Edits to a nanobody modelled against a Streptomyces Rieske domain-containing protein

Target sequence: MTHPVDSAVAPSAQVPSVTLKLDDIPERTPHPVTIGRRALLLFRYGDWVYATAARCTHQGVELADGELSGSLLRCPWHGVKFDIRTGARVNQPNCRDLRTFRTEVEDDQVTVYDQAISAPKGATS

Starting nanobody (binder) sequence: EVQLVESGGGLVQPGGSLRLSCAASGVTSSNYIMGWFRQAPGKGREFVATHTNRGSKERTNYADSVKGRFTISRDNAGNSVYLQMNSLRAEDTAVYYCLFLEVEGYDNPSFYEYWGQGTQVTVSS

Modelled complex:
């Protein structure tokens, strides 16, 4: 193994991840984390942690300073809102949904995977 | 529909104790957070304590400012939460809000928040 960052190994797909202590993630506050080159945001609700891309899909604005109200994260520039549970955009028809990422919470540890989750199919319109 | 009924607030001297109660009705999930947030005048709503039920696992969590002084508990039916507040200080003066957060689904779980009306706690000599 000579290229750890080039981990597209044919026999297996090792999903990059980072592990944090649950207690280091503040309640209901965007918390930046990085897996390799990928910037993500974490959102803690008790023993549940959601992860999204760190940049707004509208114009690539950093979302870390965005306003979180319930599950809705408001982009600071143009007010695009995303549901951090699903990545669904709420109020801007011409931008893509925000990518969400797999997390696991075990005991006091949170593992965040560089593994995008398909958007839930709750809303077809 | 979840409904929350709070009680137990009041006026108390520094060093005193109060017990807050919050009864929830309409609860159907085994994945939930019950707890207490507080809001002092001119400040945002601040995390105080939660009891999380995730399947068969339970966890309590406390803000650093209240650890060792406040204890969250619930009744055997799991539909009421209590906050025992000991060694009260002037800075504990706030409106205390009961939170119930219900989590549904297995992959990409969703949540719904319910808040009580608030009960005033005043710590004053």
């Amino acid at each position: 193994m000579t290229h750890p960052v080039d981990s597209a190994v044919a026999p297996s797909a090792q999903v990059p991840s980072v592990t944090l202590k649950l207690d280091d993630i503040p309640e209901r506050t965007p918390h930046p984390v990085t897996i390799g080159r990928r910037a993500l945001l974490l959102f803690r609700y008790g023993d549940w942690v959601y992860a999204t891309a760190a940049r707004c899909t509208h114009q690539g604005v950093e979302l870390a300073d965005g306003e979180l109200s319930g599950s809705l994260l408001r982009c600071p520039w143009h007010g695009v809102k995303f549901d951090i549970r699903t990545g669904a955009r709420v109020n801007q028809p011409n931008c893509r949904d925000l990518r969400t990422f797999r997390t696991e919470v075990e005991d006091d540890q949170v593992t965040v995977y560089d593994q995008a989750i398909s958007a839930p199919k709750g809303a077809t319109s | 529909e979840v409904q929350l009924v709070e009680s137990g607030g009041g006026l108390v001297q520094p060093g005193g104790s109060l017990r807050l109660s919050c009864a929830a009705s309409g609860v159907t999930s085994s994945n939930y957070i019950m707890g207490w947030f507080r809001q002092a005048p001119g400040k945002g709503r601040e995390f105080v304590a939660t009891h999380t039920n995730r399947g068969s696992k339970e966890r309590t969590n406390y803000a650093d400012s209240v650890k060792g002084r406040f204890t969250i508990s619930r009744d055997n039916a799991g539909n009421s939460v209590y906050l025992q507040m000991n060694s009260l200080r002037a800075e504990d003066t706030a409106v205390y809000y009961c939170l119930f957060l219900e989590v549904e689904g297995y992959d990409n779980p969703s949540f719904y928040e319910y808040w009580g009306q608030g009960t005033q706690v005043t710590v004053s000599s």

The site lay around target Tyr45, Asp47, Trp48 and Tyr50, flanked by Glu27, Arg28 and Arg85. The binder initially covered it with all three CDR loops and framework Phe47. Residues were numbered sequentially along each chain, not by an antibody scheme. All structures and binding effects came from computation rather than measurement. Each variant was made from, and compared with, the best design so far, termed the reference.

With arginine 54 to proline and phenylalanine 111 to leucine, the nanobody was predicted to be a much weaker binder. In CDR2, Arg54 had hydrogen-bonded to the backbone of target Asp47 and lain against Trp48. In CDR3, Phe111 had contacted target Tyr45, Tyr50, Gly70, Ser71 and Arg85. The variant could not be placed reliably, and the edits' effects were inseparable.

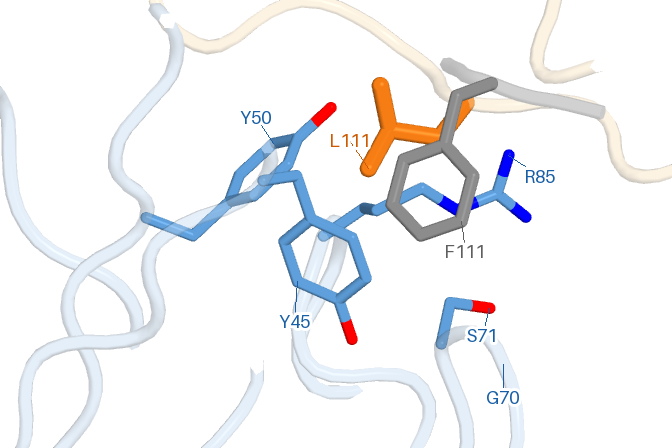
Phenylalanine 111 to leucine near target Tyr45, Tyr50 and Arg85, with the old side chain gray, the new one orange and target residues blue. The close-ups each come from a single predicted structure, whose polar contacts are dashed; some don't hold up in repeat predictions, and the text doesn't count them.

Predicted affinity after arginine 54 to proline and proline 109 to glycine was reduced. The backbone of binder Pro109, in CDR3, had hydrogen-bonded to target Tyr50. Glycine may have loosened that loop, while proline could not replace the hydrogen bond from binder Arg54. No dependable pose emerged to test either idea.

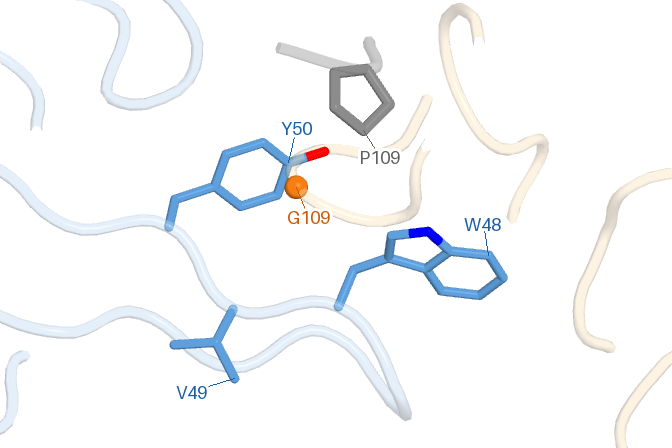
Proline 109 to glycine, overlaid on the reference pose, near target Trp48, Val49 and Tyr50.

For isoleucine 33 to lysine, the predicted outcome was a large loss of affinity. Binder Ile33, in CDR1, had rested against target Tyr45 and Trp48. The variant's position was uncertain, but a charged amine plausibly suited this aromatic surface less well than a compact hydrocarbon.

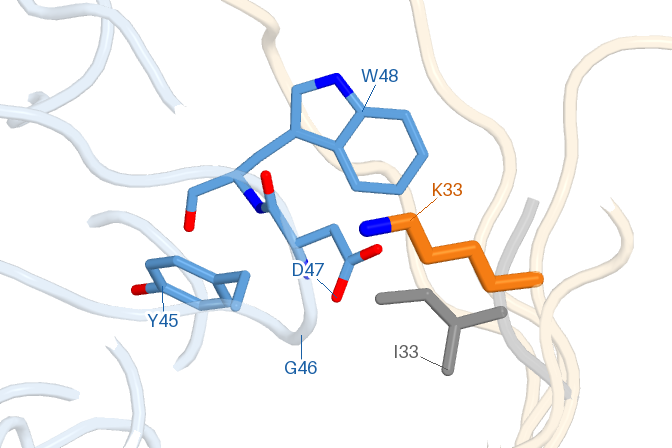
Isoleucine 33 to lysine, overlaid on the reference pose, near target Tyr45 and Trp48.

The computed effect of threonine 52 to phenylalanine with glutamate 113 to histidine was a marked reduction in binding. Binder Thr52 (CDR2) had touched target Asp47 and Trp48, and binder Glu113 (CDR3) had formed a salt bridge with target Arg28. No arrangement was well supported; added bulk, lost charge or both could have been responsible.

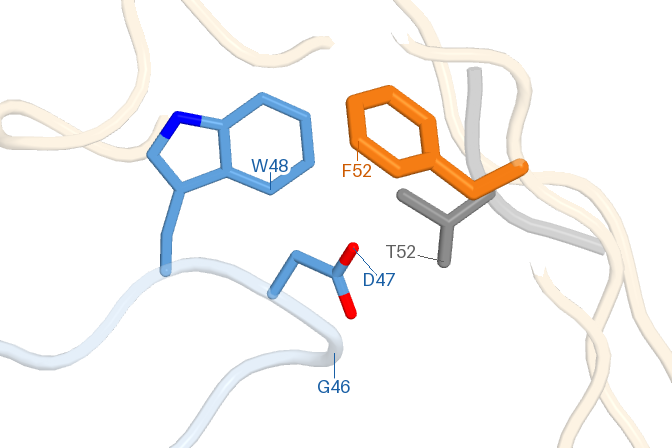
Threonine 52 to phenylalanine, overlaid on the reference pose, near target Asp47 and Trp48.

Carrying isoleucine 33 to proline and glutamate 113 to tryptophan, the binder was expected to attach far less firmly. Proline could have distorted CDR1 beside target Tyr45 and Trp48, and tryptophan offered no charge to target Arg28. The modelled complex was too uncertain to distinguish these causes.

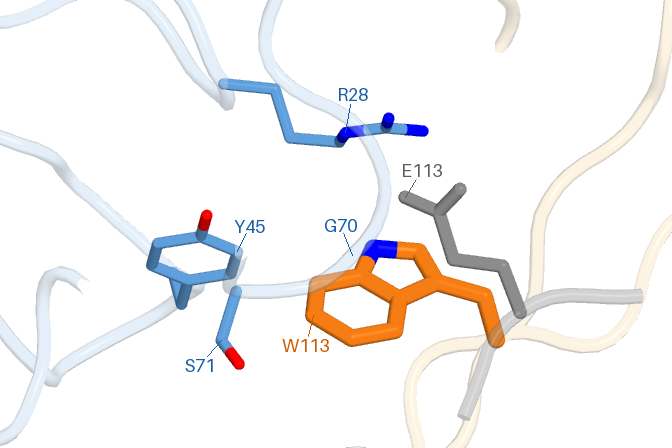
Glutamate 113 to tryptophan near target Arg28, Tyr45 and Gly70.

The binder bearing tyrosine 106 to threonine was predicted to engage the target more tightly than the reference did. Neither residue made a persistent target contact from this CDR3 position, so the contacts did not explain the gain. The variant became the reference.

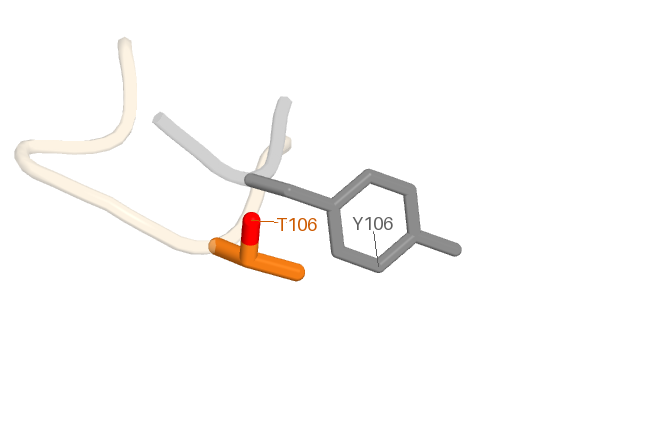
Tyrosine 106 to threonine, with no target residue close enough to be drawn.

With phenylalanine 111 to leucine alone, the nanobody ended up a far weaker binder in the prediction. Binder Phe111 had sat among target Tyr45, Tyr50, Gly70, Ser71 and Arg85, whereas the leucine variant found no reliable placement. Because leucine is also hydrophobic, the result suggested that the ring's size and flat shape mattered.

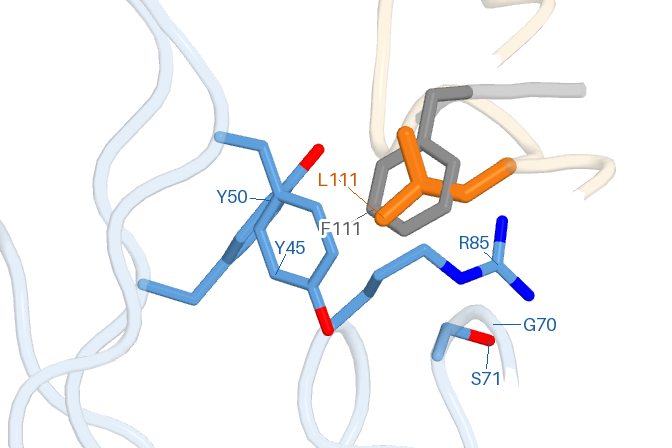
Phenylalanine 111 to leucine near target Tyr45, Tyr50, Gly70, Ser71 and Arg85.

Predicted affinity after arginine 54 to isoleucine was greatly improved. Binder Ile54 gave up the hydrogen bond to target Asp47 but stayed against Trp48, and the pose shifted. Binder Ile33 gained contact with target Glu27 and Gly46, and binder Phe47 with target Pro26. Binder Asn31 and Ile33 left target Trp48, and binder Thr52 left target Asp47. An aliphatic side chain may have suited the indole better, or permitted a better overall fit. This variant became the reference.

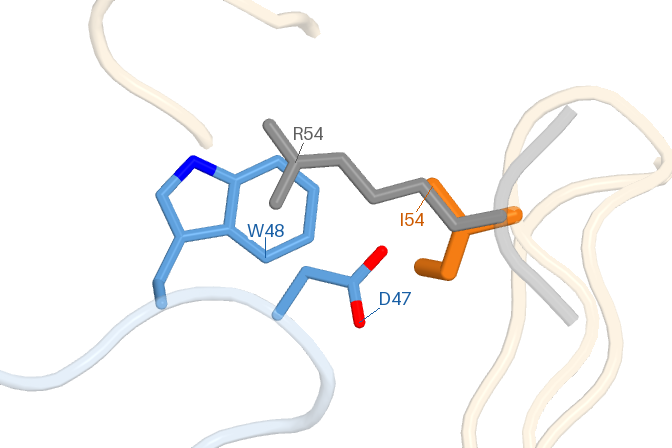
Arginine 54 to isoleucine near target Asp47 and Trp48, with the old binder overlaid on the new pose.

For isoleucine 54 to leucine, the predicted outcome was essentially no change in affinity. Leucine preserved the contact with target Trp48 and also reached Asp47, suggesting that hydrophobic character mattered more than branching. Binder Ile54 was retained.

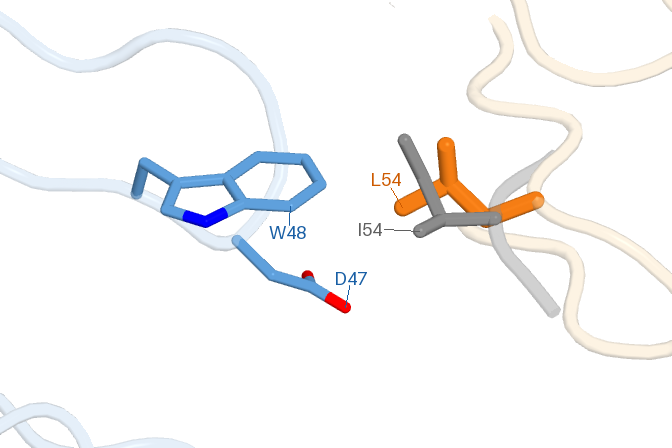
Isoleucine 54 to leucine near target Asp47 and Trp48.

The computed effect of asparagine 108 to aspartate with phenylalanine 111 to leucine was a large reduction in binding. Binder Asn108, in CDR3, had only grazed target Arg85, Lys121 and Gly122, while binder Phe111 had met target Tyr45, Trp48, Tyr50 and Arg85. The variant's pose was unresolved. Given its earlier result, the leucine could have sufficed for the loss, leaving the aspartate's effect unknown.

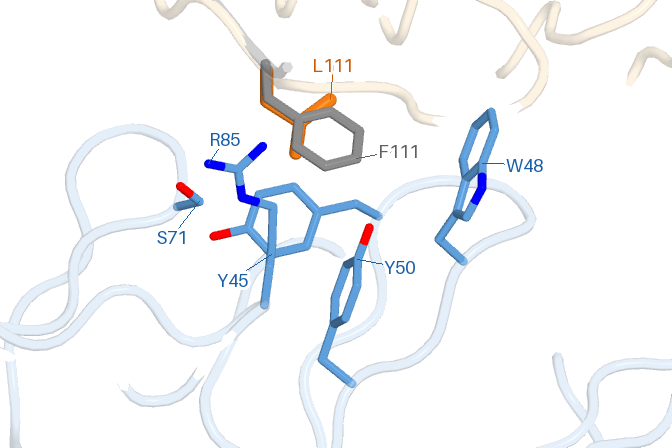
Phenylalanine 111 to leucine, overlaid on the reference pose, near target Tyr45, Trp48, Tyr50 and Arg85.

Carrying asparagine 108 to leucine and tyrosine 112 to threonine, the binder was expected to attach more firmly. Where asparagine had made only glancing contact, binder Leu108 settled against target Arg85 and Thr86, with a backbone hydrogen bond to Arg85. Binder position 112, also in CDR3, had no lasting contact before or after. Binder Asn61 gained hydrogen bonds to target Glu27 and Arg44, while binder Phe111 left target Arg85. Leucine may have suited the nonpolar parts of its new neighbours, but neither edit was tested alone. Both entered the reference.

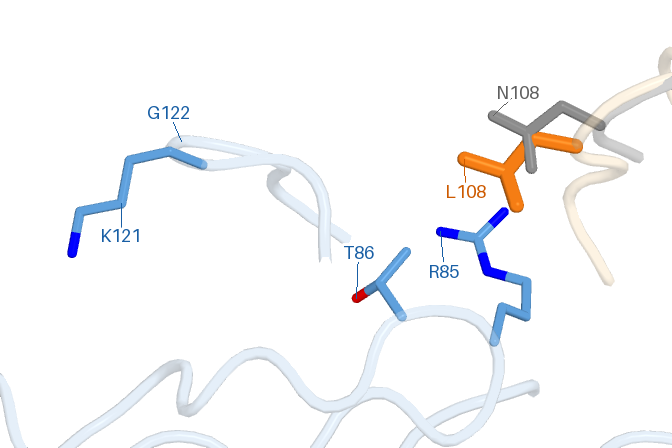
Asparagine 108 to leucine near target Arg85, Thr86, Lys121 and Gly122.

The binder bearing leucine 108 to proline and phenylalanine 111 to tyrosine was predicted to engage the target far less tightly than the reference did. Binder Pro108, lacking a backbone NH, touched target Trp48 and Tyr50 instead of Arg85 and Thr86. Binder Tyr111 kept target Tyr45 and Tyr50 and hydrogen-bonded to the Tyr45 backbone, but lost Trp48 and Gly70. The backbone of binder Pro109 gained a hydrogen bond to target Tyr50, while binder Thr50, Ile54 and Lys57 lost their respective interactions with target Glu27, Trp48 and Asp47. Either edit could have driven this rearrangement.

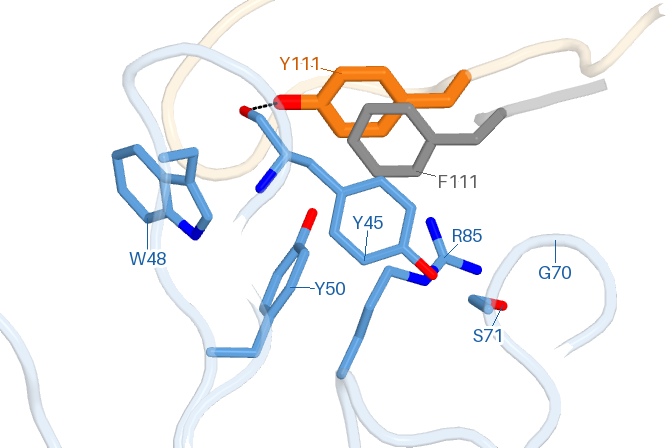
Phenylalanine 111 to tyrosine near target Tyr45, Trp48, Tyr50 and Gly70.

With valine 103 to leucine and glutamate 113 to tyrosine, the nanobody was modelled as a much weaker binder. Binder Val103, in CDR3, had adjoined target Trp48. Binder Glu113 had paired with target Arg28, lain against Ser69 and Gly70, and hydrogen-bonded to the Gly70 backbone. With no trustworthy pose, crowding at Trp48 and loss of the salt bridge both remained possible causes.

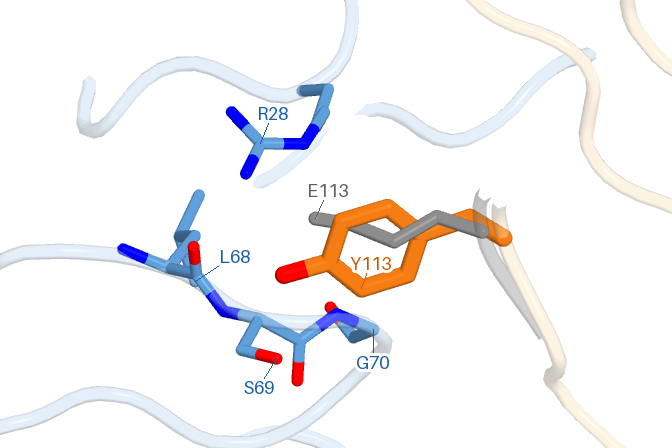
Glutamate 113 to tyrosine, overlaid on the reference pose, near target Arg28, Ser69 and Gly70.

Predicted affinity after proline 109 to glutamate was sharply reduced. Glutamate kept the backbone hydrogen bond to target Arg85 but lost proline's contact with target Trp48. Binder Thr106 lost a backbone hydrogen bond to Trp48, and binder Phe111 also left that residue. Binder Leu108 traded its packing against target Arg85 for Trp48, and binder Lys57 gained packing against target Asp47. The proline ring probably both covered the indole and held CDR3 in shape.

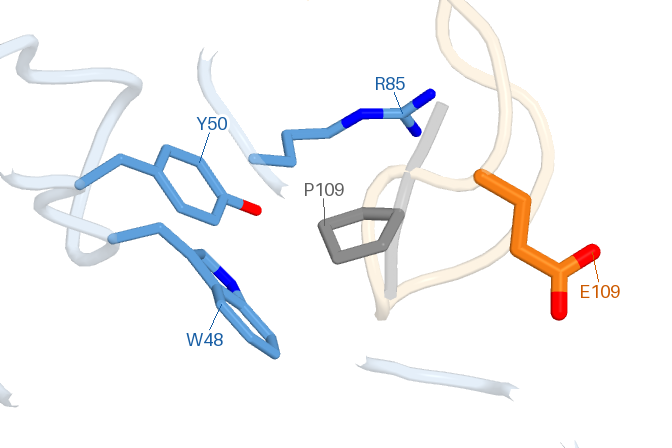
Proline 109 to glutamate near target Trp48, Tyr50 and Arg85.

For threonine 106 to isoleucine with glutamate 113 to glutamine, the predicted outcome was a large loss of affinity. Binder Ile106 kept the backbone hydrogen bond to target Trp48. Binder Gln113 still hydrogen-bonded to the target Gly70 backbone, but replaced the salt bridge to Arg28 with a hydrogen bond. Binder Phe37 left target Arg28, and binder Thr50 and Asn61 lost hydrogen bonds to target Glu27. The missing charge was a plausible cause, although it was not isolated.

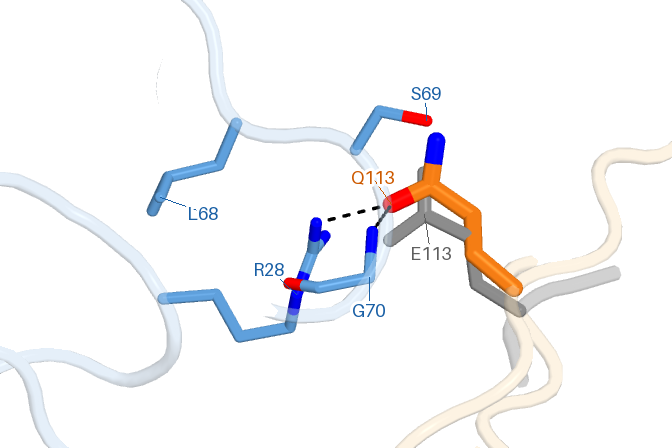
Glutamate 113 to glutamine near target Arg28, Ser69 and Gly70.

The computed effect of isoleucine 54 to glutamate with arginine 59 to serine was a steep reduction in binding. Binder Arg59, in CDR2, had formed salt bridges with target Asp47 and Asp108, despite lying near the like-charged target Arg44. The variant could not be positioned with confidence. Together the edits removed a positive charge and replaced a hydrophobic partner of target Trp48 with an acid, probably a poor match for this acidic patch.

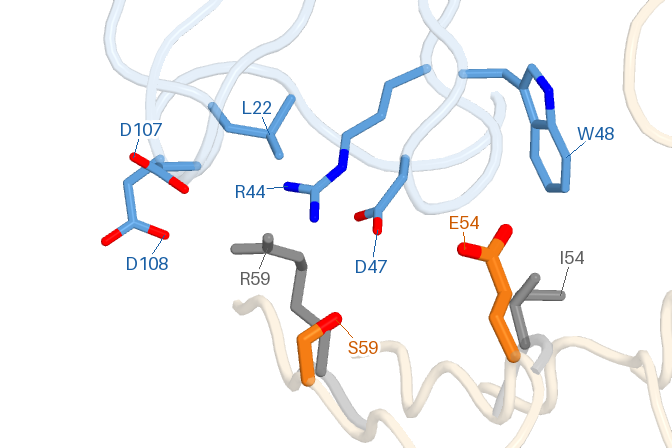
Arginine 59 to serine and isoleucine 54 to glutamate, overlaid on the reference pose, near target Asp47, Trp48 and Asp108.

Carrying leucine 108 to tryptophan, the binder was expected to attach less firmly. Tryptophan still met target Arg85 and Thr86 and extended to Pro120 and Ala123, but the backbone hydrogen bond to Arg85 disappeared. The larger ring may have displaced the backbone at a cost its extra contacts did not repay.

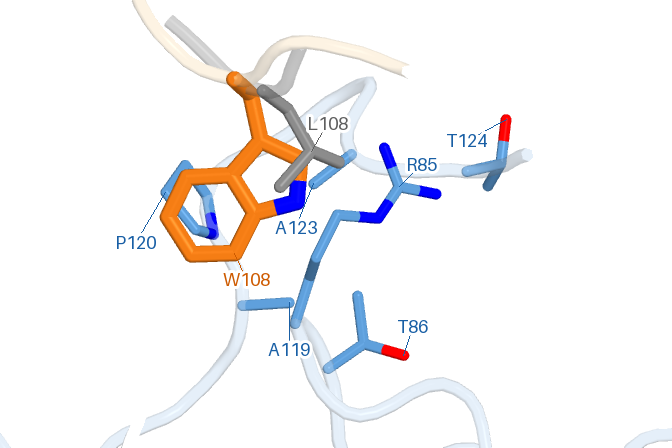
Leucine 108 to tryptophan near target Arg85, Thr86, Pro120 and Ala123.

The binder bearing threonine 106 to methionine was predicted to engage the target about as tightly as the reference did. Methionine kept the backbone hydrogen bond to target Trp48 and added packing against it, while binder Trp115 lost contact with target Arg28. These changes may have offset each other, and binder Thr106 was retained.

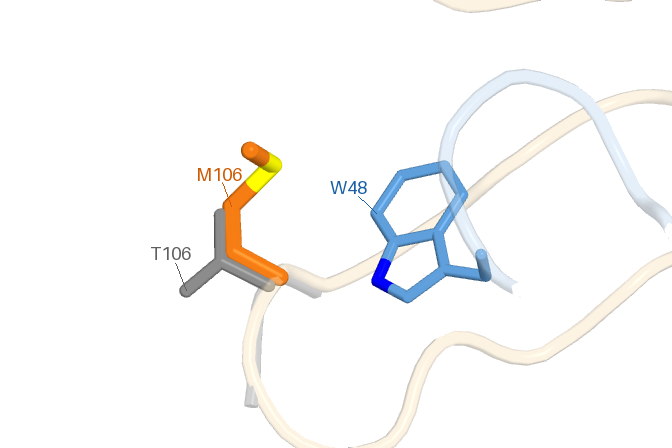
Threonine 106 to methionine near target Trp48.

The best design overall combined arginine 54 to isoleucine, tyrosine 106 to threonine, asparagine 108 to leucine and tyrosine 112 to threonine. It was predicted to bind far better than the starting nanobody, with a confidently modelled interface.

Final binder sequence: EVQLVESGGGLVQPGGSLRLSCAASGVTSSNYIMGWFRQAPGKGREFVATHTNIGSKERTNYADSVKGRFTISRDNAGNSVYLQMNSLRAEDTAVYYCLFLEVEGTDLPSFTEYWGQGTQVTVSS

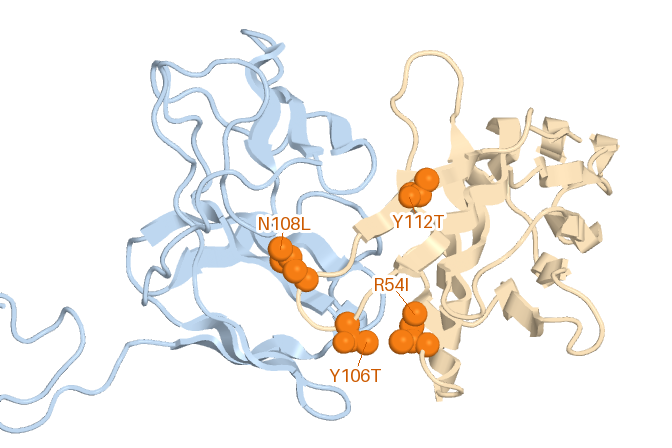
The final complex, with the target pale blue, the binder pale orange and side chains differing from the start as orange spheres.

The predictions favored nonpolar cover for target Tyr45, Trp48 and Tyr50: on the binder, isoleucine at 33, isoleucine or leucine at 54, proline at 109 and phenylalanine at 111, with Leu101 and Val103 alongside. Beside target Arg85 and Thr86, they favored leucine over tryptophan at binder position 108, while position 106 accepted threonine or methionine. Around this core, they supported keeping binder Glu113 opposite target Arg28, and binder Arg59 opposite target Asp47 and Asp108, although both were only edited in combination. Binder Thr50 and Asn61 supplied hydrogen bonds to target Glu27. The clearest edits to avoid were lysine at binder position 33, glutamate at 109 and leucine at 111, each of which alone caused a large predicted loss.